The target is Coenzyme Q (ubiquinone) biosynthesis protein Coq4 from Hymenobacter.

Target sequence: MHKDSPVALNAYQRLVRKIVAHAETSFLIPLFWWFYGARPSATPMLYLSGLPVGTLGRAVADGLHCHGFQLIPNYENHDLKHALLGYGMTPEEELRMQAFMLGNGNRSPTCFGALLFAVLMPELWANLLVHYRQGKLVSPVFRWSLVDYAAKDLENLRQEIGLYAARNQQKVRILQPLVASAVSIS

Starting minibinder sequence: SLSLSDQLALFLEMLIDGANPDPYAKLEFAKKVKKFIERNFSGEGAKFLVEAYDKLIARFKVRVEEFERQ

Computed backbone of the complex, before any changes:
Amino acid sequence: MHKDSPVALNAYQRLVRKIVAHAETSFLIPLFWWFYGARPSATPMLYLSGLPVGTLGRAVADGLHCHGFQLIPNYENHDLKHALLGYGMTPEEELRMQAFMLGNGNRSPTCFGALLFAVLMPELWANLLVHYRQGKLVSPVFRWSLVDYAAKDLENLRQEIGLYAARNQQKVRILQPLVASAVSIS
Amino acid sequence: SLSLSDQLALFLEMLIDGANPDPYAKLEFAKKVKKFIERNFSGEGAKFLVEAYDKLIARFKVRVEEFERQ
């Protein structure tokens, strides 16, 4: 089953996705630099590319190479989340990841700022809550740095933070009607 | 399937819970916003937002009940 059904996008939806994609480079990254600075990345691409296959750092490097992207100064911890959490680089996947990170504890102005663009994409609204609730169930990763975690095994990290359990649980629960009294087991 | 107001209620839940997860604060905030909309605006857009907030308030009432049961 595809998580994203291949329904054709209408002209409005295509335009909005272009606007949101542009907003990352023209608004969100500059906003992030305004709050946190644009210092050079502490973790060079050459080091990441040399890490063993299956490590978080190698997945970051491979993902950037696959899309033709370079490391953006002081933004490598964003790329960490893409690799760790398995979110793609499309506008809708960026918003899903930001919803996840809000649930995980990232209450930064850049996180809320990104999510406000979802007002333009009502087809995602219910799905964003799913990812938000997954983030609430996963161990906090919003403060992880790539320097600290790059050499660690990616699948072990995903298991340790409870990513798969959270995703399975939230697929079942998000659209259920209000729970009648006393369903929980003590 | 979900109506558009149901979907908006879910999106609002994410934003409001993300800002303050306290079950009582969320419920009171949603009630205050609904009242503000009702007092200051009339029209189809306002009715749509009030409908979404009614659904959101119902969801936050369930969260309060769950919290009180532990």
């Amino acid at each position: 089953m595809h998580k994203d059904s291949p329904v054709a996008l209408n002209a409005y939806q295509r335009l909005v996705r272009k606007i949101v994609a542009h907003a990352e480079t023209s608004f969100l990254i500059p906003l992030f630099w305004w709050f946190y600075g644009a210092r050079p990345s502490a973790t060079p691409m050459l080091y990441l590319s040399g890490l063993p296959v299956g490590t978080l750092g190698r997945a970051v490097a491979d993902g950037l190479h696959c899309h033709g992207f370079q490391l953006i100064p002081n933004y490598e911890n964003h790329d960490l989340k893409h690799a760790l959490l398995g979110y793609g680089m499309t506008p809708e996947e960026e918003l899903r990841m930001q919803a996840f990170m809000l649930g995980n504890g990232n209450r930064s102005p850049t996180c809320f700022g990104a999510l406000l663009f979802a007002v333009l994409m009502p087809e995602l609204w219910a799905n964003l809550l799913v990812h938000y609730r997954q983030g609430k169930l996963v161990s906090p990763v919003f403060r992880w740095s790539l320097v600290d975690y790059a050499a660690k095994d990616l699948e072990n990290l995903r298991q340790e933070i409870g990513l798969y359990a959270a995703r399975n649980q939230q697929k079942v629960r998000i659209l259920q009607p209000l729970v009648a009294s006393a369903v929980s087991i003590s | 399937s979900l109506s558009l107001s149901d979907q908006l209620a879910l999106f609002l839940e994410m934003l409001i819970d993300g800002a303050n997860p306290d079950p009582y604060a969320k419920l009171e905030f949603a009630k205050k916003v609904k009242k503000f909309i009702e007092r200051n605006f009339s029209g189809e857009g306002a009715k749509f937002l009030v409908e979404a907030y009614d659904k959101l308030i119902a969801r936050f009432k369930v969260r309060v009940e769950e919290f009180e049961r532990q």

All structures and outcomes here come from comparing computer predictions, and none has been measured.

The first variant, Gly18Val, ranks lower than the starting design. Gly18, in the binder's first helix, hydrogen bonds through its backbone to the target's Arg107 and Tyr132. With valine, the model cannot place the binder reliably. Glycine has no side chain and lets a backbone come very close to its partner, so a branched replacement may hinder that approach.

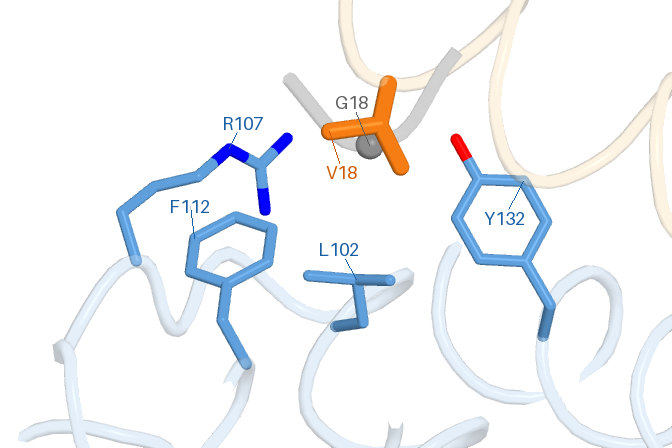
Gly18Val beside the target's Leu102, Arg107, Phe112 and Tyr132, with the old residue in gray, the new one in orange and target residues in blue. Each close-up shows one of several predicted models, with close polar atoms joined by dashes; some don't hold up in repeat predictions, and the text doesn't count them.

With Leu10Met, the modelled interaction gets much stronger. Both side chains rest against the target's Ala126 and Leu129, so the contacts alone do not explain the gain. Methionine is longer, unbranched and more flexible, and may settle more closely onto this nonpolar surface. Elsewhere, the binder's Arg63 now lies near the target's Arg173, another positive charge. This variant becomes the best design so far, and Met10 is carried forward.

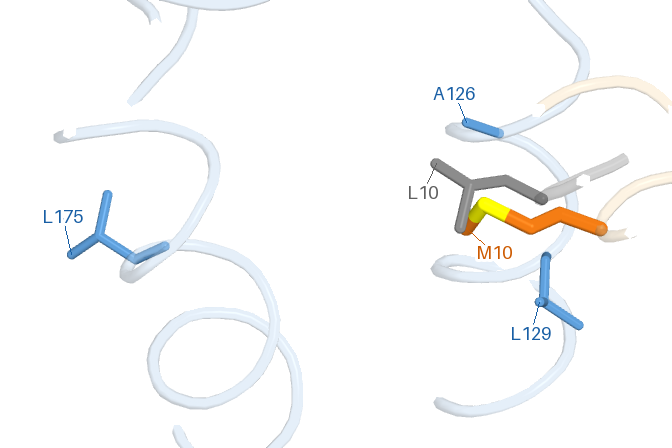
Leu10Met with the target's Ala126, Leu129 and Leu175.

Gln7Lys is predicted to impair binding severely. The binder's Gln7 lies against the target's Trp125, and the lysine variant has no dependable docked structure. The mutation adds a positive charge, but lysine's hydrocarbon stem could also lie along an aromatic ring, so the cause of the loss is unclear.

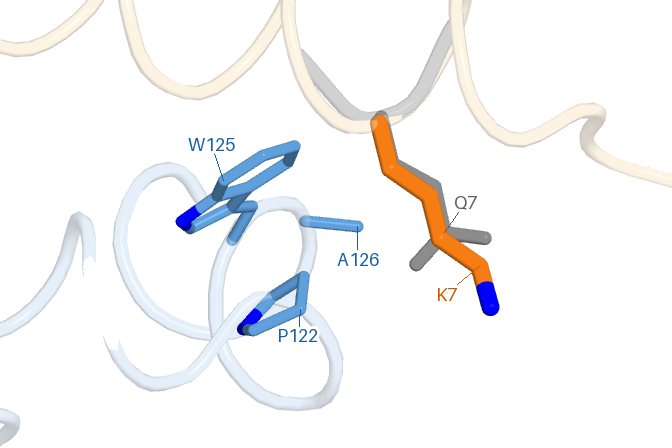
Gln7Lys, overlaid on the earlier design's pose, near the target's Pro122, Trp125 and Ala126.

Combining the two mutations as Gln7Lys/Gly18Val ranks far below the best design so far. The pair alters both the contact with the target's Trp125 and the backbone approach to its Arg107 and Tyr132, and the binder's placement is again uncertain. Each mutation has already lost ground alone, and neither makes up for the other.

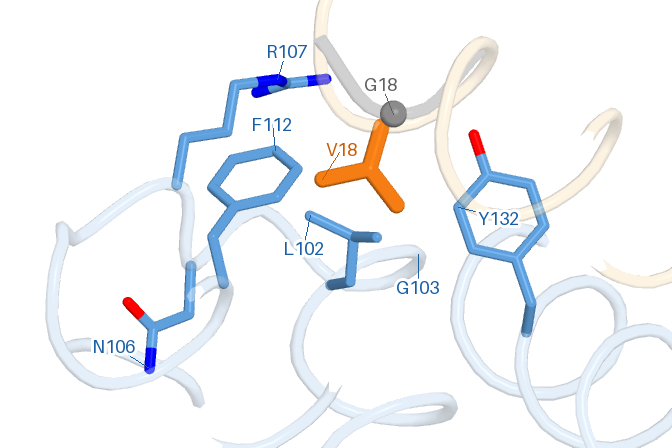
Gly18Val from the double variant, overlaid on the earlier pose, with the target's Leu102, Arg107, Phe112 and Tyr132.

Met14Leu is predicted to destabilize the complex greatly. In the starting design, the binder's Met14 reaches into a hydrophobic pocket lined by the target's Ala99, Leu115, Leu128, Leu129 and Tyr132. Leucine is similarly greasy, yet the model finds no convincing arrangement for it. Shape probably matters here, since a shorter, forked side chain may not follow methionine's path into the pocket.

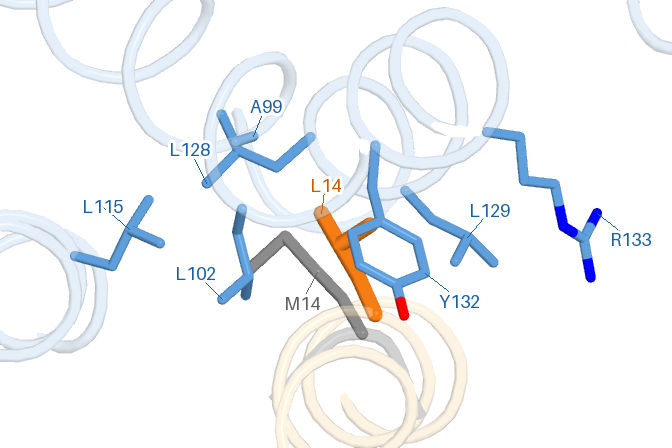
Met14Leu, overlaid on the earlier pose, among the target's Ala99, Leu115, Leu128, Leu129 and Tyr132.

The modelled interaction becomes much weaker with Leu4Tyr/Leu8Val. These binder leucines sit one helical turn apart, and both touch the target's Trp125. After the change, the docking is too uncertain to interpret. Tyrosine is bulkier, while valine is shorter and less suited to a helix. Either could spoil the fit around the tryptophan, and this variant cannot separate them.

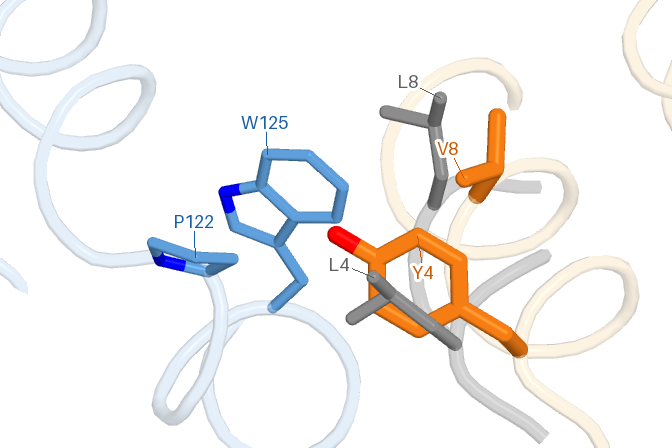
Leu4Tyr/Leu8Val beside the target's Pro122 and Trp125.

Leu4Arg/Asp54Glu leaves the ranking essentially unchanged. Arg4 keeps leucine's contact with the target's Trp125, and also touches its Pro122 and hydrogen bonds to that residue's backbone. Position 54, in the binder's third helix, has no lasting contact with either side chain, and the binder's Arg63 is no longer near the target's Arg173. Position 4 seems to tolerate a long charged residue, but the added contacts bring no net gain, and neither mutation is kept.

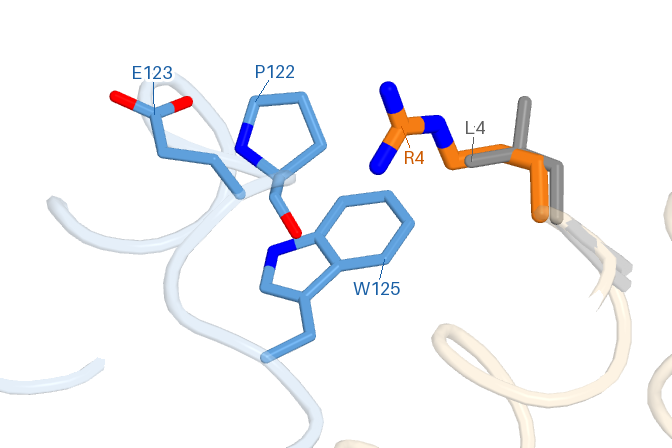
Leu4Arg with the target's Pro122, Glu123 and Trp125.

For Asp17Trp, predicted binding falls sharply. The binder's Asp17 sits against the target's Tyr132, hydrogen bonds to it and forms a salt bridge with the target's Lys136. Tryptophan removes the negative charge and adds a large ring, and no trustworthy complex emerges. The lost polar pairing, the extra bulk or both could be responsible.

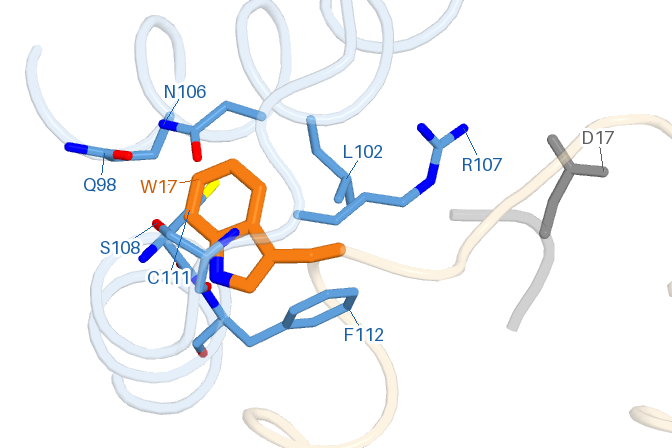
Asp17Trp, overlaid on the earlier pose, near the target's Gln98, Leu102, Arg107 and Phe112.

Gly18Val/Phe67His ranks much lower than the best design so far. This time valine can be seen touching the target's Leu102, Phe112 and Tyr132, keeping the backbone hydrogen bond to Tyr132 but losing the one to Arg107. Position 67 of the binder stays off the interface.

The binder also moves. Its Gln7 gains a hydrogen bond to the backbone of the target's Ala126, and its Glu66 a salt bridge to the target's Arg173. However, its Leu4, Phe11 and Met14 lose touch with the target's Trp125, Val119 and Ala99, respectively. Making room for valine may cost hydrophobic contacts along the helix, though His67 could contribute too.

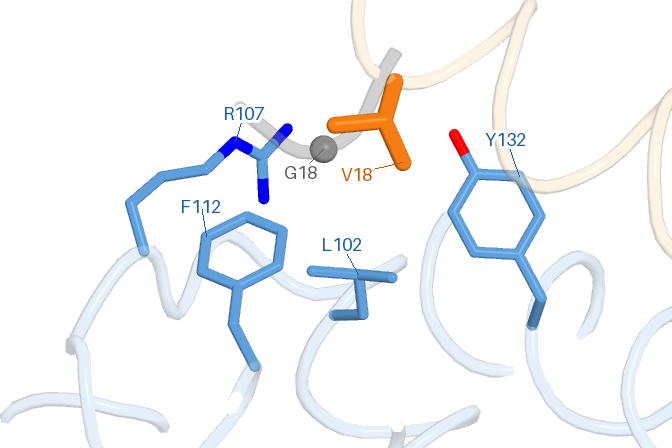
Gly18Val, from the variant with Phe67His, against the target's Leu102, Arg107, Phe112 and Tyr132.

Gly18Val/Phe36Tyr is predicted to impair binding. Position 36, in the binder's second helix, makes no consistent target contact before or after. Val18 again meets the target's Leu102, Phe112 and Tyr132, now without either of glycine's hydrogen bonds. The binder repositions, its Gln7 bonding to the target backbone at Glu123 and Ala126 and its Glu66 pairing with the target's Arg173, while the same hydrophobic contacts disappear. Seeing this with a different companion mutation points to valine as the likely cause.

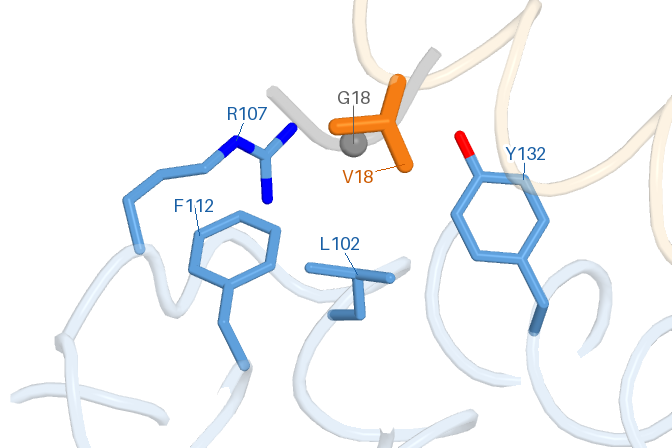
Gly18Val, from the variant with Phe36Tyr, against the target's Leu102, Arg107, Phe112 and Tyr132.

With Gln7Arg/Met10Leu, the modelled interaction weakens greatly. Arg7 still lies on the target's Trp125, and Leu10 on its Ala126 and Leu129. The binder's Leu4 loses contact with Trp125, and its Arg63 no longer neighbors the target's Arg173. Undoing the earlier large gain at position 10 could account for much of the drop, so arginine's own effect remains unknown.

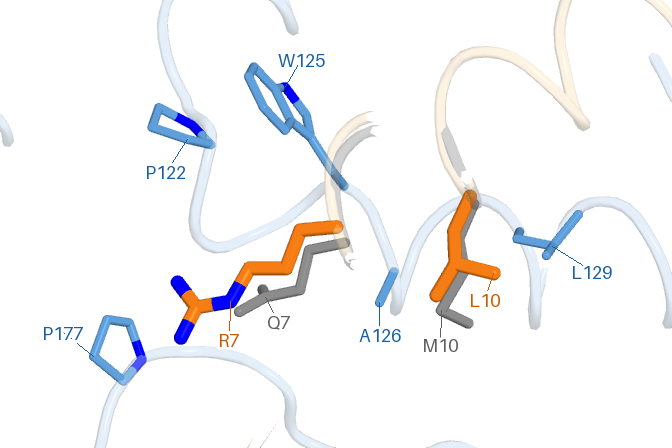
Gln7Arg/Met10Leu with the target's Pro122, Trp125, Ala126, Leu129 and Pro177.

Phe11Lys/Arg63Asp is predicted to destabilize the complex severely, leaving no reliable binding arrangement. The binder's Phe11 normally nestles among the target's Ala118, Val119, Trp125 and Leu128, where burying a lysine charge should be costly. The binder's Arg63 lies near the target's Arg133 and Arg173, so aspartate ought to suit that neighborhood. Losing phenylalanine is therefore the likelier cause, although the mutations are not tested separately.

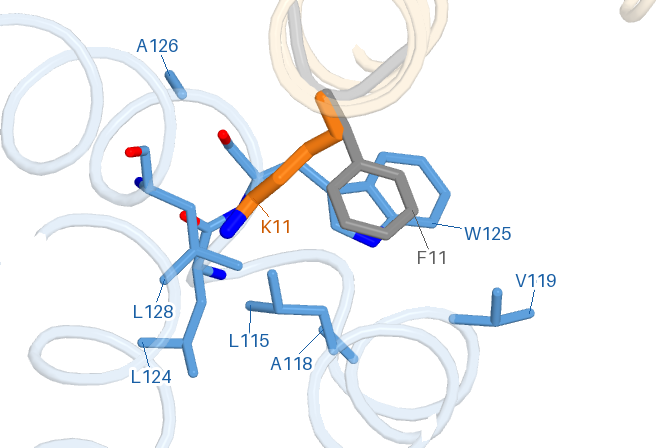
Phe11Lys, overlaid on the earlier pose, among the target's Ala118, Val119, Trp125 and Leu128.

Glu13Lys ranks far lower. The binder's Glu13 leans on the target's Leu129 and forms a salt bridge with its Arg133. With lysine, the model no longer settles on a position for the binder. Reversing the charge presumably turns attraction into repulsion, in a region where the binder's Arg59 and Arg63 already approach Arg133.

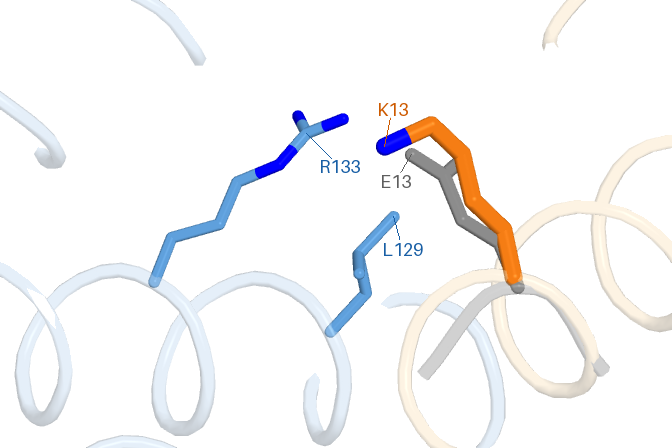
Glu13Lys, overlaid on the earlier pose, beside the target's Leu129 and Arg133.

Arg63Gln is predicted to improve binding. The arginine, in the binder's third helix, holds a positive charge near the target's Arg133 and Arg173, whereas neutral glutamine makes no persistent contact with the target. The gain most likely comes from relieving repulsion, which shows how a mutation can help without adding a contact. This becomes the best design so far, carrying Met10 and Gln63.

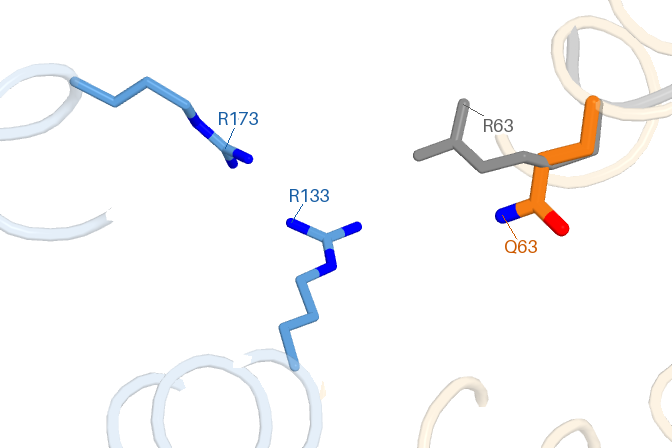
Arg63Gln near the target's Arg133 and Arg173.

On that background, Gln7Lys/Ala52Ser makes the modelled interaction stronger, and both mutations are kept. Lys7 lies against the target's Trp125, just as glutamine does, and position 52 in the binder's third helix stays clear of the target, so the contacts offer no explanation. Gln7Lys alone is strongly unfavorable while Arg63 is present. Removing that positive charge may make another easier to accept, or Ser52 may help indirectly, but neither mutation can be credited alone.

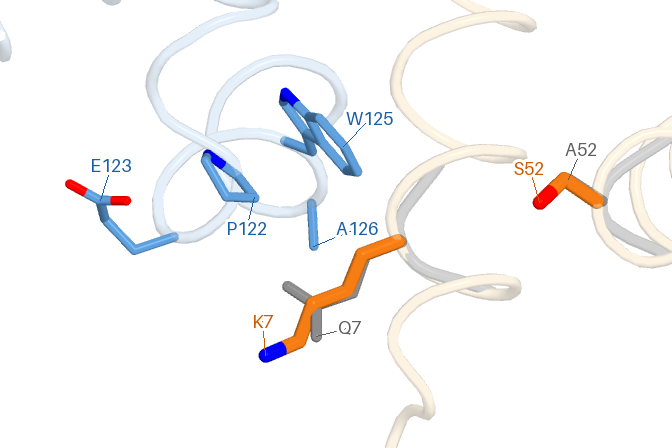
Gln7Lys, from the variant with Ala52Ser, near the target's Pro122, Glu123, Trp125 and Ala126.

The best design overall carries Gln7Lys/Leu10Met/Ala52Ser/Arg63Gln. It ranks far above the starting design, and its interface is predicted with confidence.

Final sequence: SLSLSDKLAMFLEMLIDGANPDPYAKLEFAKKVKKFIERNFSGEGAKFLVESYDKLIARFKVQVEEFERQ

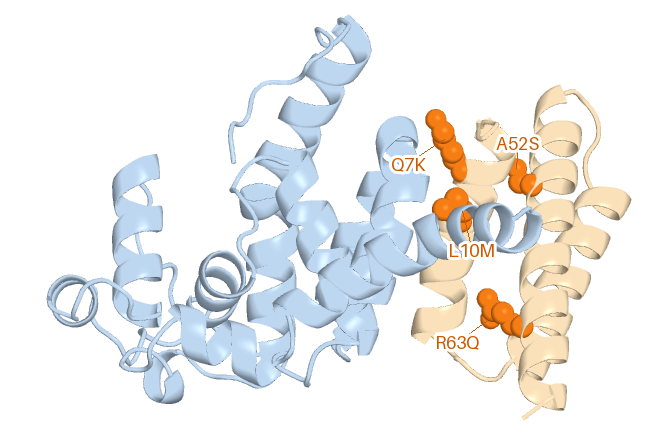
The final complex, with the target in pale blue, the binder in pale orange and side chains that differ from the start as orange spheres.

For this target, the predictions favor a binder whose first helix presents a closely fitted hydrophobic face. Its center is an aromatic Phe11 against the target's Val119, Trp125 and Leu128, with flexible methionines at position 10, over the target's Ala126 and Leu129, and position 14, in the neighboring pocket. Leucine is predicted to be a poor substitute for either methionine. The binder's Leu4, Lys7 and Leu8 cover the target's Trp125. Position 4 appears to accept arginine, while the value of lysine at position 7 depends on the rest of the sequence.

Further along the helix, the predictions favor acidic residues at binder positions 13 and 17, facing the target's Arg133 and Lys136, and glycine at 18, whose backbone can reach the target's Arg107 and Tyr132. On the third helix, they prefer neutral glutamine to arginine at position 63. The changes to avoid in these models are added bulk at 17 or 18, positive charge close to the target's Arg133 and, probably, a buried charge at 11.